Mutating a nanobody against a Xanthomonadaceae peptidase

The starting design was a nanobody (VHH) that lay against a largely helical surface of a peptidase from Xanthomonadaceae. All structures and binding effects described here were computed, and none was measured.

Target sequence, possibly a single domain of the protein: MALTYAEILNEQGTREAGQRAQAMLRPLLSQSGNDPVFQQRYARASELAGDSVRASEAYAEAAFLSGRPEQSLMQLQALKRNPALDYVGRARVDARIEAITPTVLELRRQGVQDPDLDRR

Starting binder: QVQLQESGGGLVEAGGSLRLSCLGSGLTSSIYTNGWFRQAPGKEREFVASIKSRDGSTNYADSVKGRFTISRDNAKNTVYLQMSSLKPEDTAVYYCAGFTWRLLDVWGQGTQVTVSS

Predicted starting complex, target first:
């Protein structure tokens, strides 16, 4: 299975292993990207591969999927300051920020905080 | 999921016009921004134009401003690139892109545009 193999590659901790794991997982984003474990493995693979943009996107998505939408928003906003972010990456990030901002604002308006923030 | 298909490419003389189409299918409502990119042989892919779904706002590369127009027909799930005053340096494979709310970029297969001098 791709996710299990990516886990094994990530445990090796090398750039080459991360590149292989990232290449294996990236095509599966559309079908498996709603799983926070998938995003965490993809984030780690991207980190090892030296792809800071994809790593940050995946960590932000994992946070959202784990019930932490404000953390996700803050991570995406911080990513916009990453100099490696090109036009294509900026378009992805901007679209996601627009998509989740209403959720964060509605929670703030109702006095309900991100569950992660409530546990601090 | 979302699939994109370009059409309308071809051979055109310098100074001419051409309209590219990008037909979307599947969950096209998930696209927040559509874009056109192009890649000439031996060169990196470059941005051409984009249009946002929310407000219809557009953005253009400096090299095409005033000559190219991006538009969207929501009823037909189609994004257009109207190209005018074409130059040989506009020769490239043109790709349609969609940027979804879930950090995904979706691409068509490309359509060749060749501008003869």
């Amino acid at each position: 299975m791709a996710l299990t193999y990516a886990e094994i590659l990530n445990e090796q901790g090398t750039r080459e292993a991360g590149q292989r794991a990232q290449a294996m997982l990236r095509p599966l984003l559309s079908q498996s990207g709603n799983d926070p474990v998938f995003q965490q493995r993809y984030a780690r693979a991207s980190e090892l591969a030296g792809d800071s943009v994809r790593a940050s996107e995946a960590y932000a998505e994992a946070a959202f999927l784990s019930g932490r939408p404000e953390q996700s928003l803050m991570q995406l906003q911080a990513l916009k300051r990453n100099p490696a972010l090109d036009y294509v990456g900026r378009a992805r990030v901007d679209a996601r920020i627009e998509a989740i901002t209403p959720t964060v604002l509605e929670l703030r308006r109702q006095g309900v905080q991100d569950p992660d923030l409530d546990r601090r | 999921q979302v699939q994109l298909q370009e059409s309308g490419g071809g051979l055109v003389e310098a100074g001419g016009s051409l309209r590219l189409s990008c037909l979307g299918s599947g969950l096209t409502s998930s696209i927040y921004t559509n874009g056109w990119f192009r890649q000439a042989p031996g060169k990196e892919r470059e941005f051409v134009a984009s249009i946002k779904s929310r407000d219809g706002s557009t953005n253009y590369a400096d090299s095409v401003k005033g000559r190219f127009t991006i538009s969207r027909d929501n009823a037909k799930n189609t994004v257009y690139l109207q190209m005018s005053s074409l130059k040989p340096e506009d020769t490239a494979v043109y790709y349609c892109a969609g940027f979804t709310w879930r950090l995904l970029d979706v691409w068509g297969q490309g359509t060749q545009v060749t501008v003869s001098s």

Residues are numbered sequentially along each chain, not by an antibody scheme. The binder's CDR3 loop supplied much of the interface: Phe99 rested on target Val88 and Ala91, Leu103 sat among aliphatic and charged side chains, and Asp105 paired with target Arg54 and Arg92. Framework residues Phe37, Phe47 and Trp107 covered the target's Tyr87 and Val88, while CDR1 and CDR2 added contacts nearby. Each variant was made from the running best and compared with it.

The mutation F99M rendered the binder far less potent in predicted binding. Phenylalanine had laid its ring against target Val88 and Ala91, whereas the methionine variant could not be placed reliably on the target. Methionine is also hydrophobic, so the result suggested that this patch required a particular shape as well.

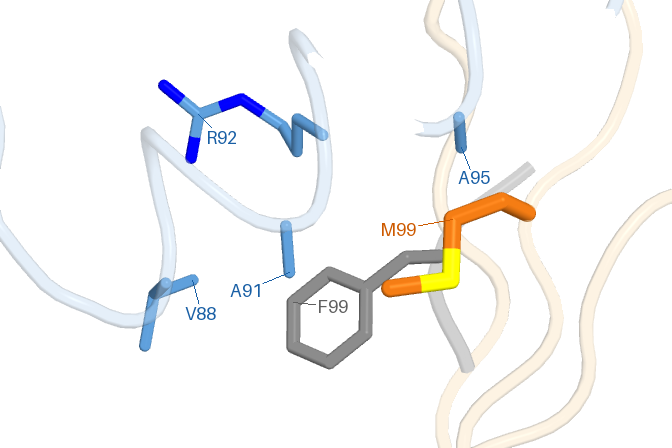
F99M beside target Val88, Ala91, Arg92 and Ala95, with the old side chain gray, the new one orange and target residues blue. These views use one predicted model apiece and draw its polar contacts as dashes; the description keeps to bonds found in a majority of the models.

For L103H, the computed verdict was strongly unfavorable. Leucine had packed against target Leu76 and Val93 and alongside Glu57, Arg92 and Arg96, charged residues whose carbon stems offer nonpolar surface. Histidine gave no trustworthy binding arrangement, perhaps because a flat, polar ring fitted this pocket poorly.

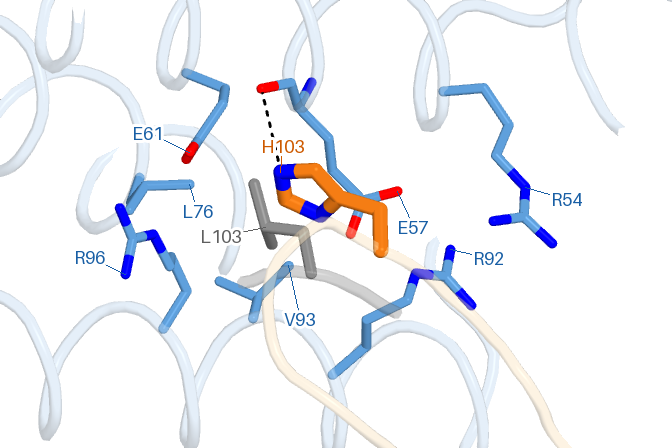
L103H among target Glu57, Leu76, Arg92, Val93 and Arg96.

R54V, in the binder's CDR2, was a predicted improvement and became the running best. The binder's arginine had only grazed target Glu98, and valine made no consistent contact with the target. Shedding a long, flexible side chain may have helped, but the contacts did not explain the gain.

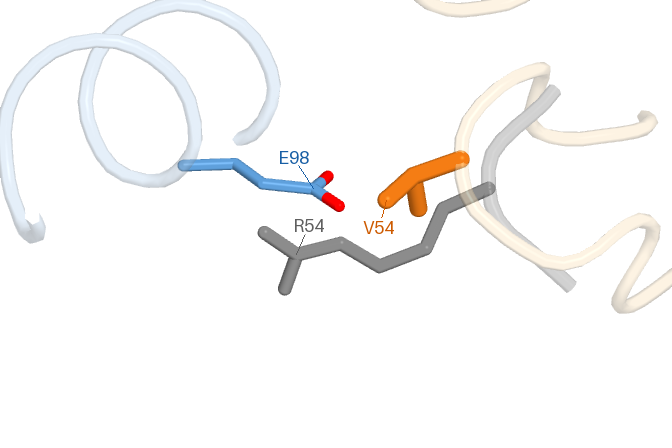
The binder's R54V mutation, shown with target Glu98.

The Y32L/N59E variant was predicted to associate more readily than the running best, and both mutations were carried forward. In CDR1, leucine lay on target Ala95 and Ala99 as tyrosine had. In CDR2, glutamate preserved asparagine's hydrogen bond to target Tyr87, whose hydroxyl is a good donor to a carboxylate. Binder Leu103 also gained contact with target Glu61. Because the mutations arrived together, neither could be credited alone.

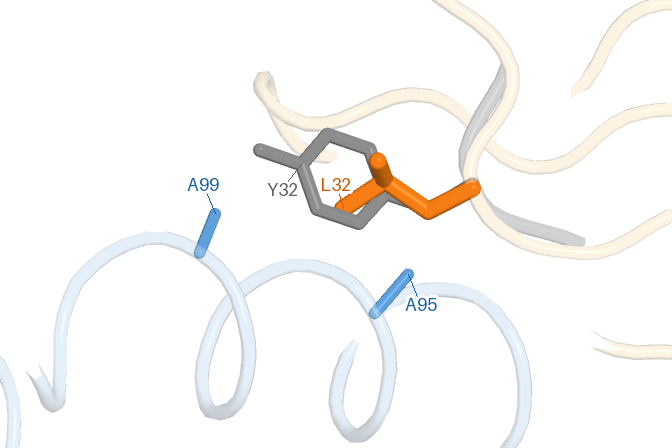
Y32L beside target Ala95 and Ala99.

The binder was next altered by L103I, and its modelled grip loosened greatly. Isoleucine still touched target Glu57, Arg92 and Arg96 but lost Glu61, Leu76 and Val93. The two side chains are isomers, so moving the branch toward the backbone probably kept isoleucine from reaching the hydrophobic part of the pocket.

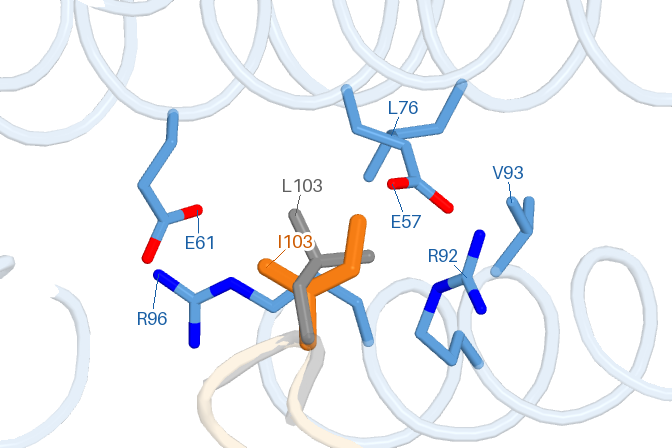
L103I with target Glu57, Glu61, Leu76, Arg92, Val93 and Arg96.

With F99P in place, the binder was expected to bind far more loosely. Phe99 had by now been packing on target Arg92 as well as Val88 and Ala91, and the proline variant had no dependable pose. Proline removed the aromatic surface and may also have distorted the backbone at the base of CDR3.

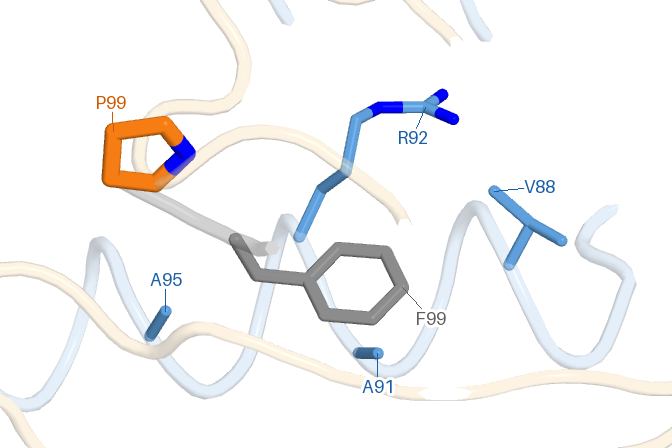
F99P near target Val88, Ala91, Arg92 and Ala95.

F99D made the binder much less potent in the prediction. The ring's packing on target Val88, Ala91 and Arg92 gave way to an uncertain placement. Although aspartate can pair with arginine, a short, charged group was probably a poor cover for the valine and alanine.

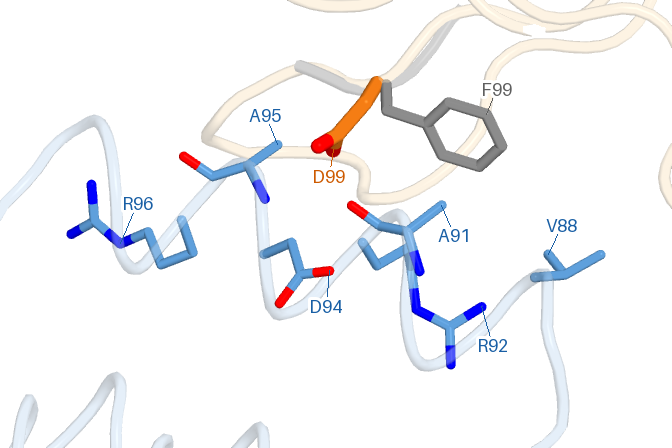
F99D laid onto the earlier design's pose, with target Val88, Ala91, Arg92 and Asp94.

For R102K/D105Q, both in CDR3, the predicted verdict was unfavorable. Lysine kept arginine's hydrogen bond to target Asn34 and salt bridge to Glu61, and remained near the like charge of target Arg96. Glutamine still packed on target Arg92 but offered a hydrogen bond where aspartate had made a salt bridge. That lost charge pairing was a plausible cause, though the mutations were not separated.

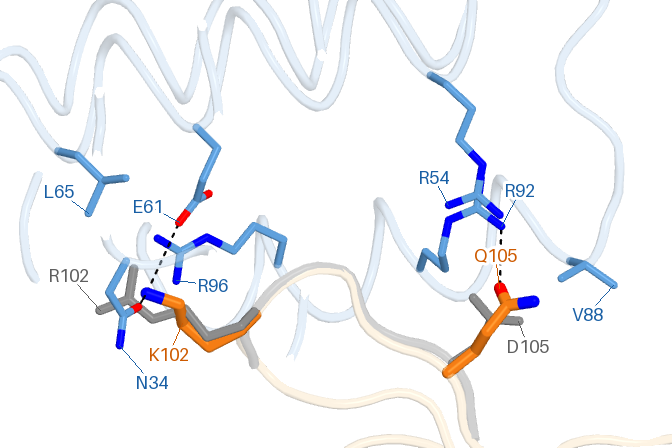
R102K/D105Q with target Asn34, Arg54, Glu61, Arg92 and Arg96.

F99Y/L103M was a large computed regression from the running best. It changed both the ring lying on target Val88, Ala91 and Arg92 and the leucine reaching target Leu76 and Val93. No reliable complex emerged, and this variant could not show how the loss was divided between them.

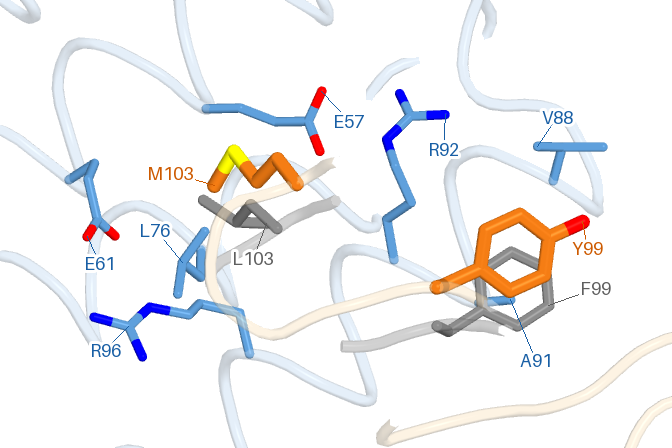
F99Y/L103M with target Glu57, Leu76, Val88, Ala91, Arg92 and Arg96.

The L103K variant was predicted to associate far less readily. Leucine's seat in the pocket was exchanged for an ill-defined binding mode. Target Glu57 and Glu61 might have attracted lysine, but its charge would probably also have faced target Arg92 and Arg96 and the nonpolar Leu76 and Val93.

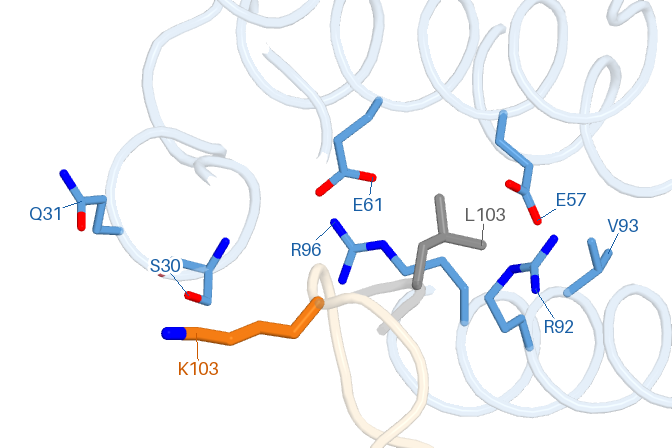
L103K laid onto the earlier design's pose, with target Glu57, Glu61, Arg92, Val93 and Arg96.

When the binder was altered by F99Y alone, its predicted grip slackened sharply. Tyrosine adds only a hydroxyl to the ring that had covered target Val88, Ala91 and Arg92, yet the variant could not be positioned with confidence. The site may have lacked room or a partner for that group. This mutation could thus have accounted for the F99Y/L103M result, leaving the effect of Met103 unknown.

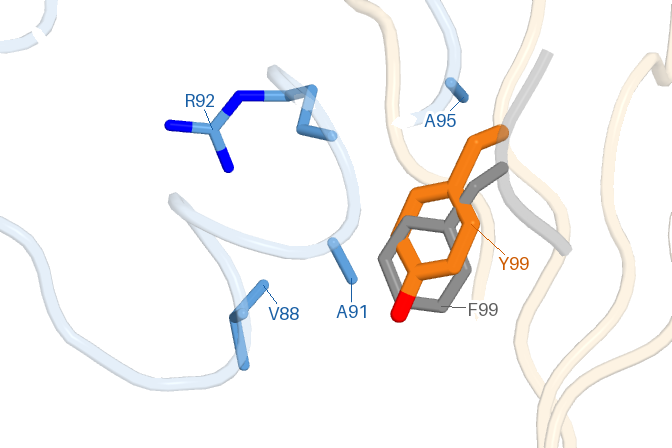
F99Y beside target Val88, Ala91, Arg92 and Ala95.

Once F99I was introduced, the modelled binder bound much more loosely. Isoleucine retained contact with target Ala91 and Arg92 but lost Val88. As with methionine, an aliphatic side chain apparently could not reproduce the broad, flat face of the phenyl ring.

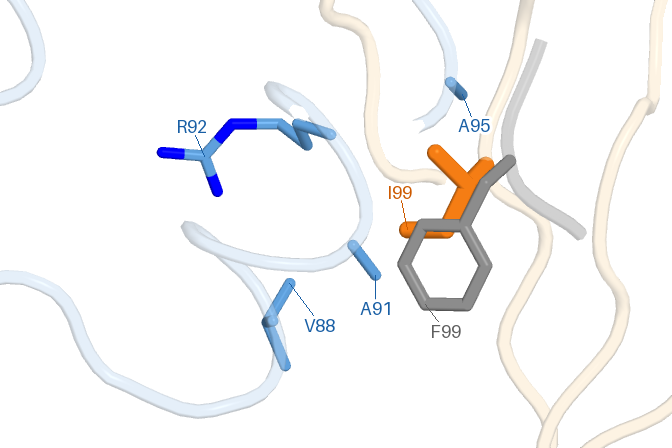
F99I beside target Val88, Ala91, Arg92 and Ala95.

L104I left the binder's predicted potency about the same, and leucine was retained. Either side chain at this CDR3 position rested on target Leu29 and Ser30. The exchange that had been so costly at position 103 was tolerated here, suggesting a less exacting surface.

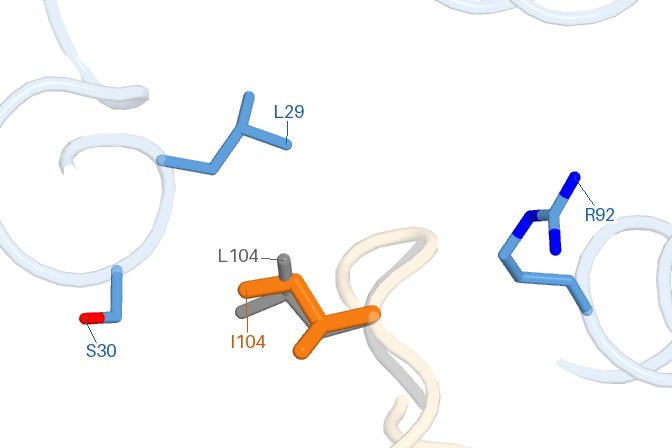
L104I with target Leu29, Ser30 and Arg92.

For T100V/L103V, the modelled verdict was heavily unfavorable. Thr100 in CDR3 had only brushed target Ala95, whereas Leu103 had filled the pocket at target Leu76 and Val93. The variant's placement was unreliable. A shorter side chain at 103 was the likelier cause, given the isoleucine result there, but T100V could have contributed.

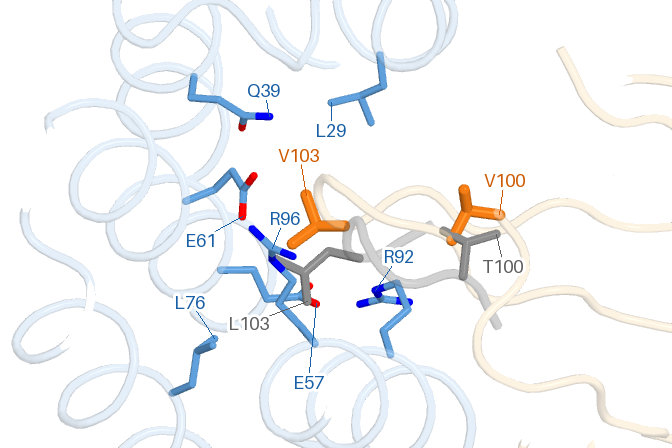
T100V/L103V with target Leu29, Glu57, Glu61, Leu76, Arg92 and Arg96.

W101S was a computed improvement on the running best and was carried forward. This CDR3 residue hydrogen-bonded to target Arg96 through its backbone, so serine preserved the bond. Tryptophan had touched target Ala99 in the starting design but no longer did so steadily. Its bulk therefore seemed dispensable, although the contacts did not reveal why serine did better.

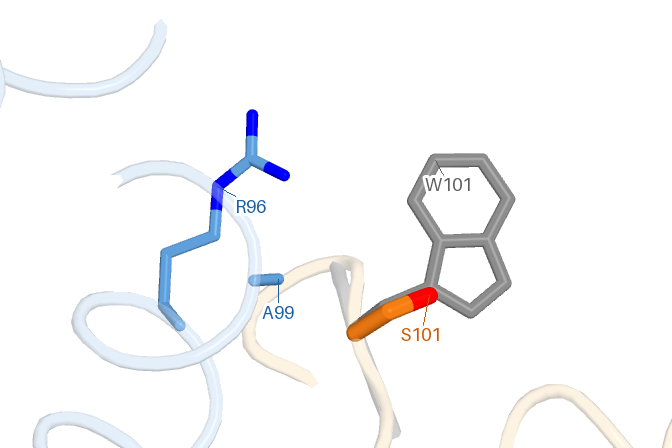
W101S beside target Arg96 and Ala99.

The D105M variant was expected to associate far less readily than the new running best. Methionine maintained aspartate's packing on target Val88 and Arg92 but lost the salt bridges to target Arg54 and Arg92. Since the packing survived, the negative charge appeared to be the main contribution of this position.

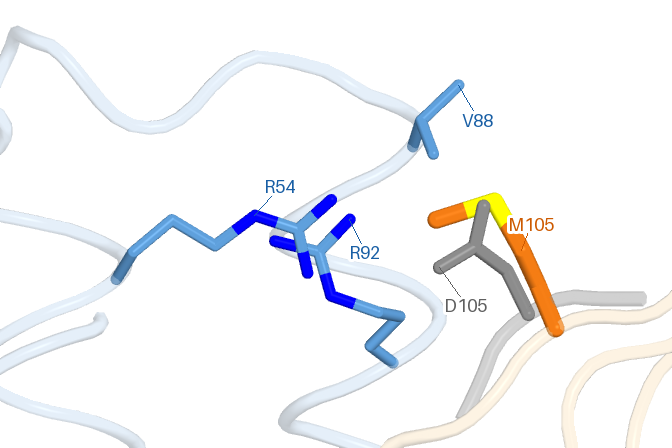
D105M with target Arg54, Val88 and Arg92.

Altering the binder by L104W loosened its predicted grip. Tryptophan lay on target Leu29 and Ser30 as leucine had, and binder Arg102 even picked up a hydrogen bond to target Asn34 and a salt bridge to Glu61, both absent from the running best at this stage. These contacts did not account for the decline, though the large indole may have fitted awkwardly.

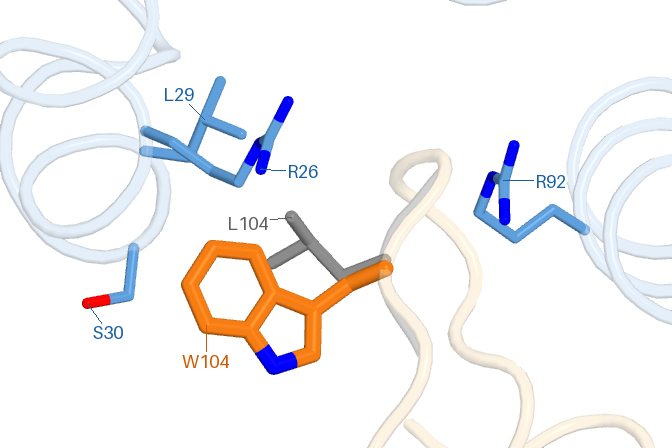
L104W with target Arg26, Leu29, Ser30 and Arg92.

With F99Y/D105N in place, the binder was predicted to bind far more weakly. The variant added a hydroxyl to the ring on target Val88, Ala91 and Arg92, and neutralized the partner of target Arg54 and Arg92. It yielded no credible pose. F99Y had already been damaging alone, so the cost of asparagine could not be judged.

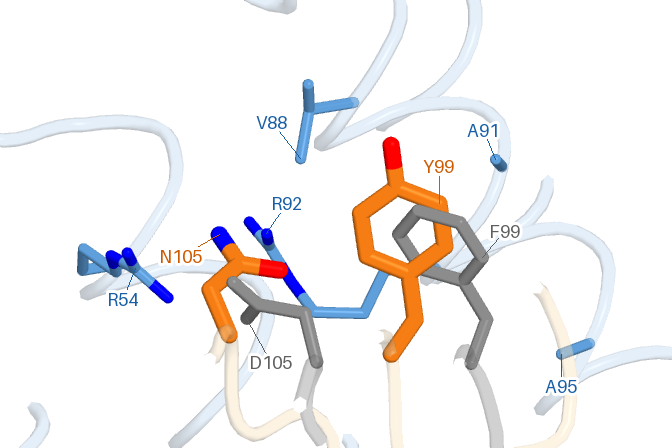
F99Y/D105N with target Arg54, Val88, Ala91, Arg92 and Ala95.

F99Y by itself, now in the design carrying Ser101, again rendered the binder far less potent in the prediction. This time the complex could be modelled, and tyrosine kept target Ala91 while losing Val88 and Arg92. Binder Arg102 gained a salt bridge to target Glu61 and binder Leu103 regained target Leu76, but these did not compensate. The hydroxyl seemed to unseat the ring.

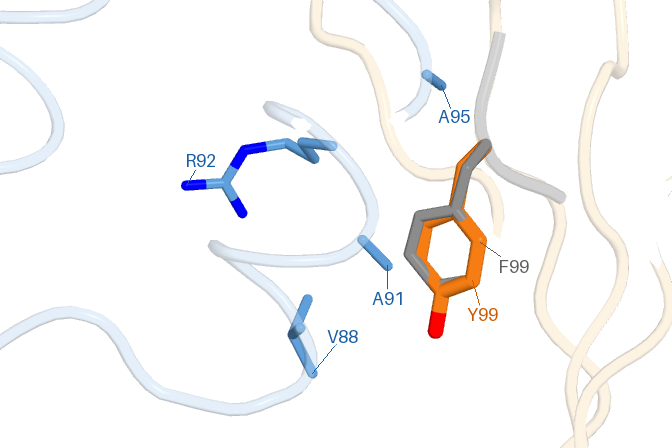
F99Y shown with target Val88, Ala91, Arg92 and Ala95.

The best design overall was Y32L/R54V/N59E/W101S. It was predicted to bind far better than the starting nanobody, and its interface was modelled with confidence.

Final binder: QVQLQESGGGLVEAGGSLRLSCLGSGLTSSILTNGWFRQAPGKEREFVASIKSVDGSTEYADSVKGRFTISRDNAKNTVYLQMSSLKPEDTAVYYCAGFTSRLLDVWGQGTQVTVSS

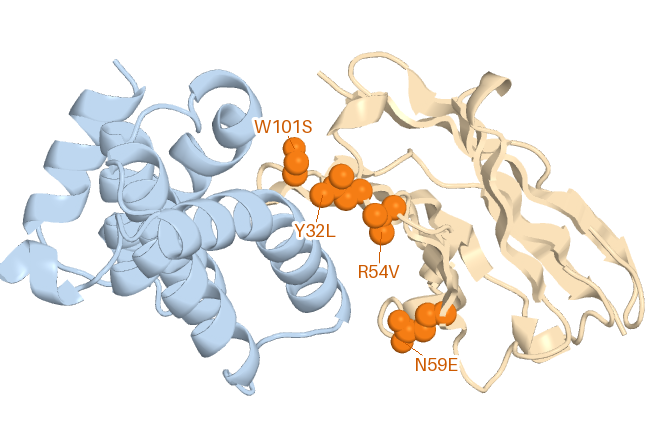
The final complex, with the target pale blue, the binder pale orange and side chains that differ from the start as orange spheres.

Against this target, the predictions favored an interface carried by binder positions 99, 103 and 105. Position 99 needed phenylalanine over target Val88, Ala91 and Arg92; methionine, isoleucine, proline, aspartate and even tyrosine fared far worse. Position 103 needed leucine's nonpolar reach toward target Val93, amid Glu57, Glu61, Arg92 and Arg96, and did not accept isoleucine, histidine or lysine. Position 105 was best served by a negatively charged aspartate facing target Arg54 and Arg92.

Around this core, the predictions favored leucine or isoleucine over tryptophan at binder position 104, a small serine at 101 with its backbone hydrogen bond intact, valine over arginine at 54, and Leu32 together with Glu59. The framework aromatics Phe37, Phe47 and Trp107 stayed on the patch formed by target Tyr87 and Val88, though they were never varied. The predicted gains came from the surrounding loop positions, and the changes to avoid were those that reshaped Phe99 or Leu103 or removed the charge of Asp105.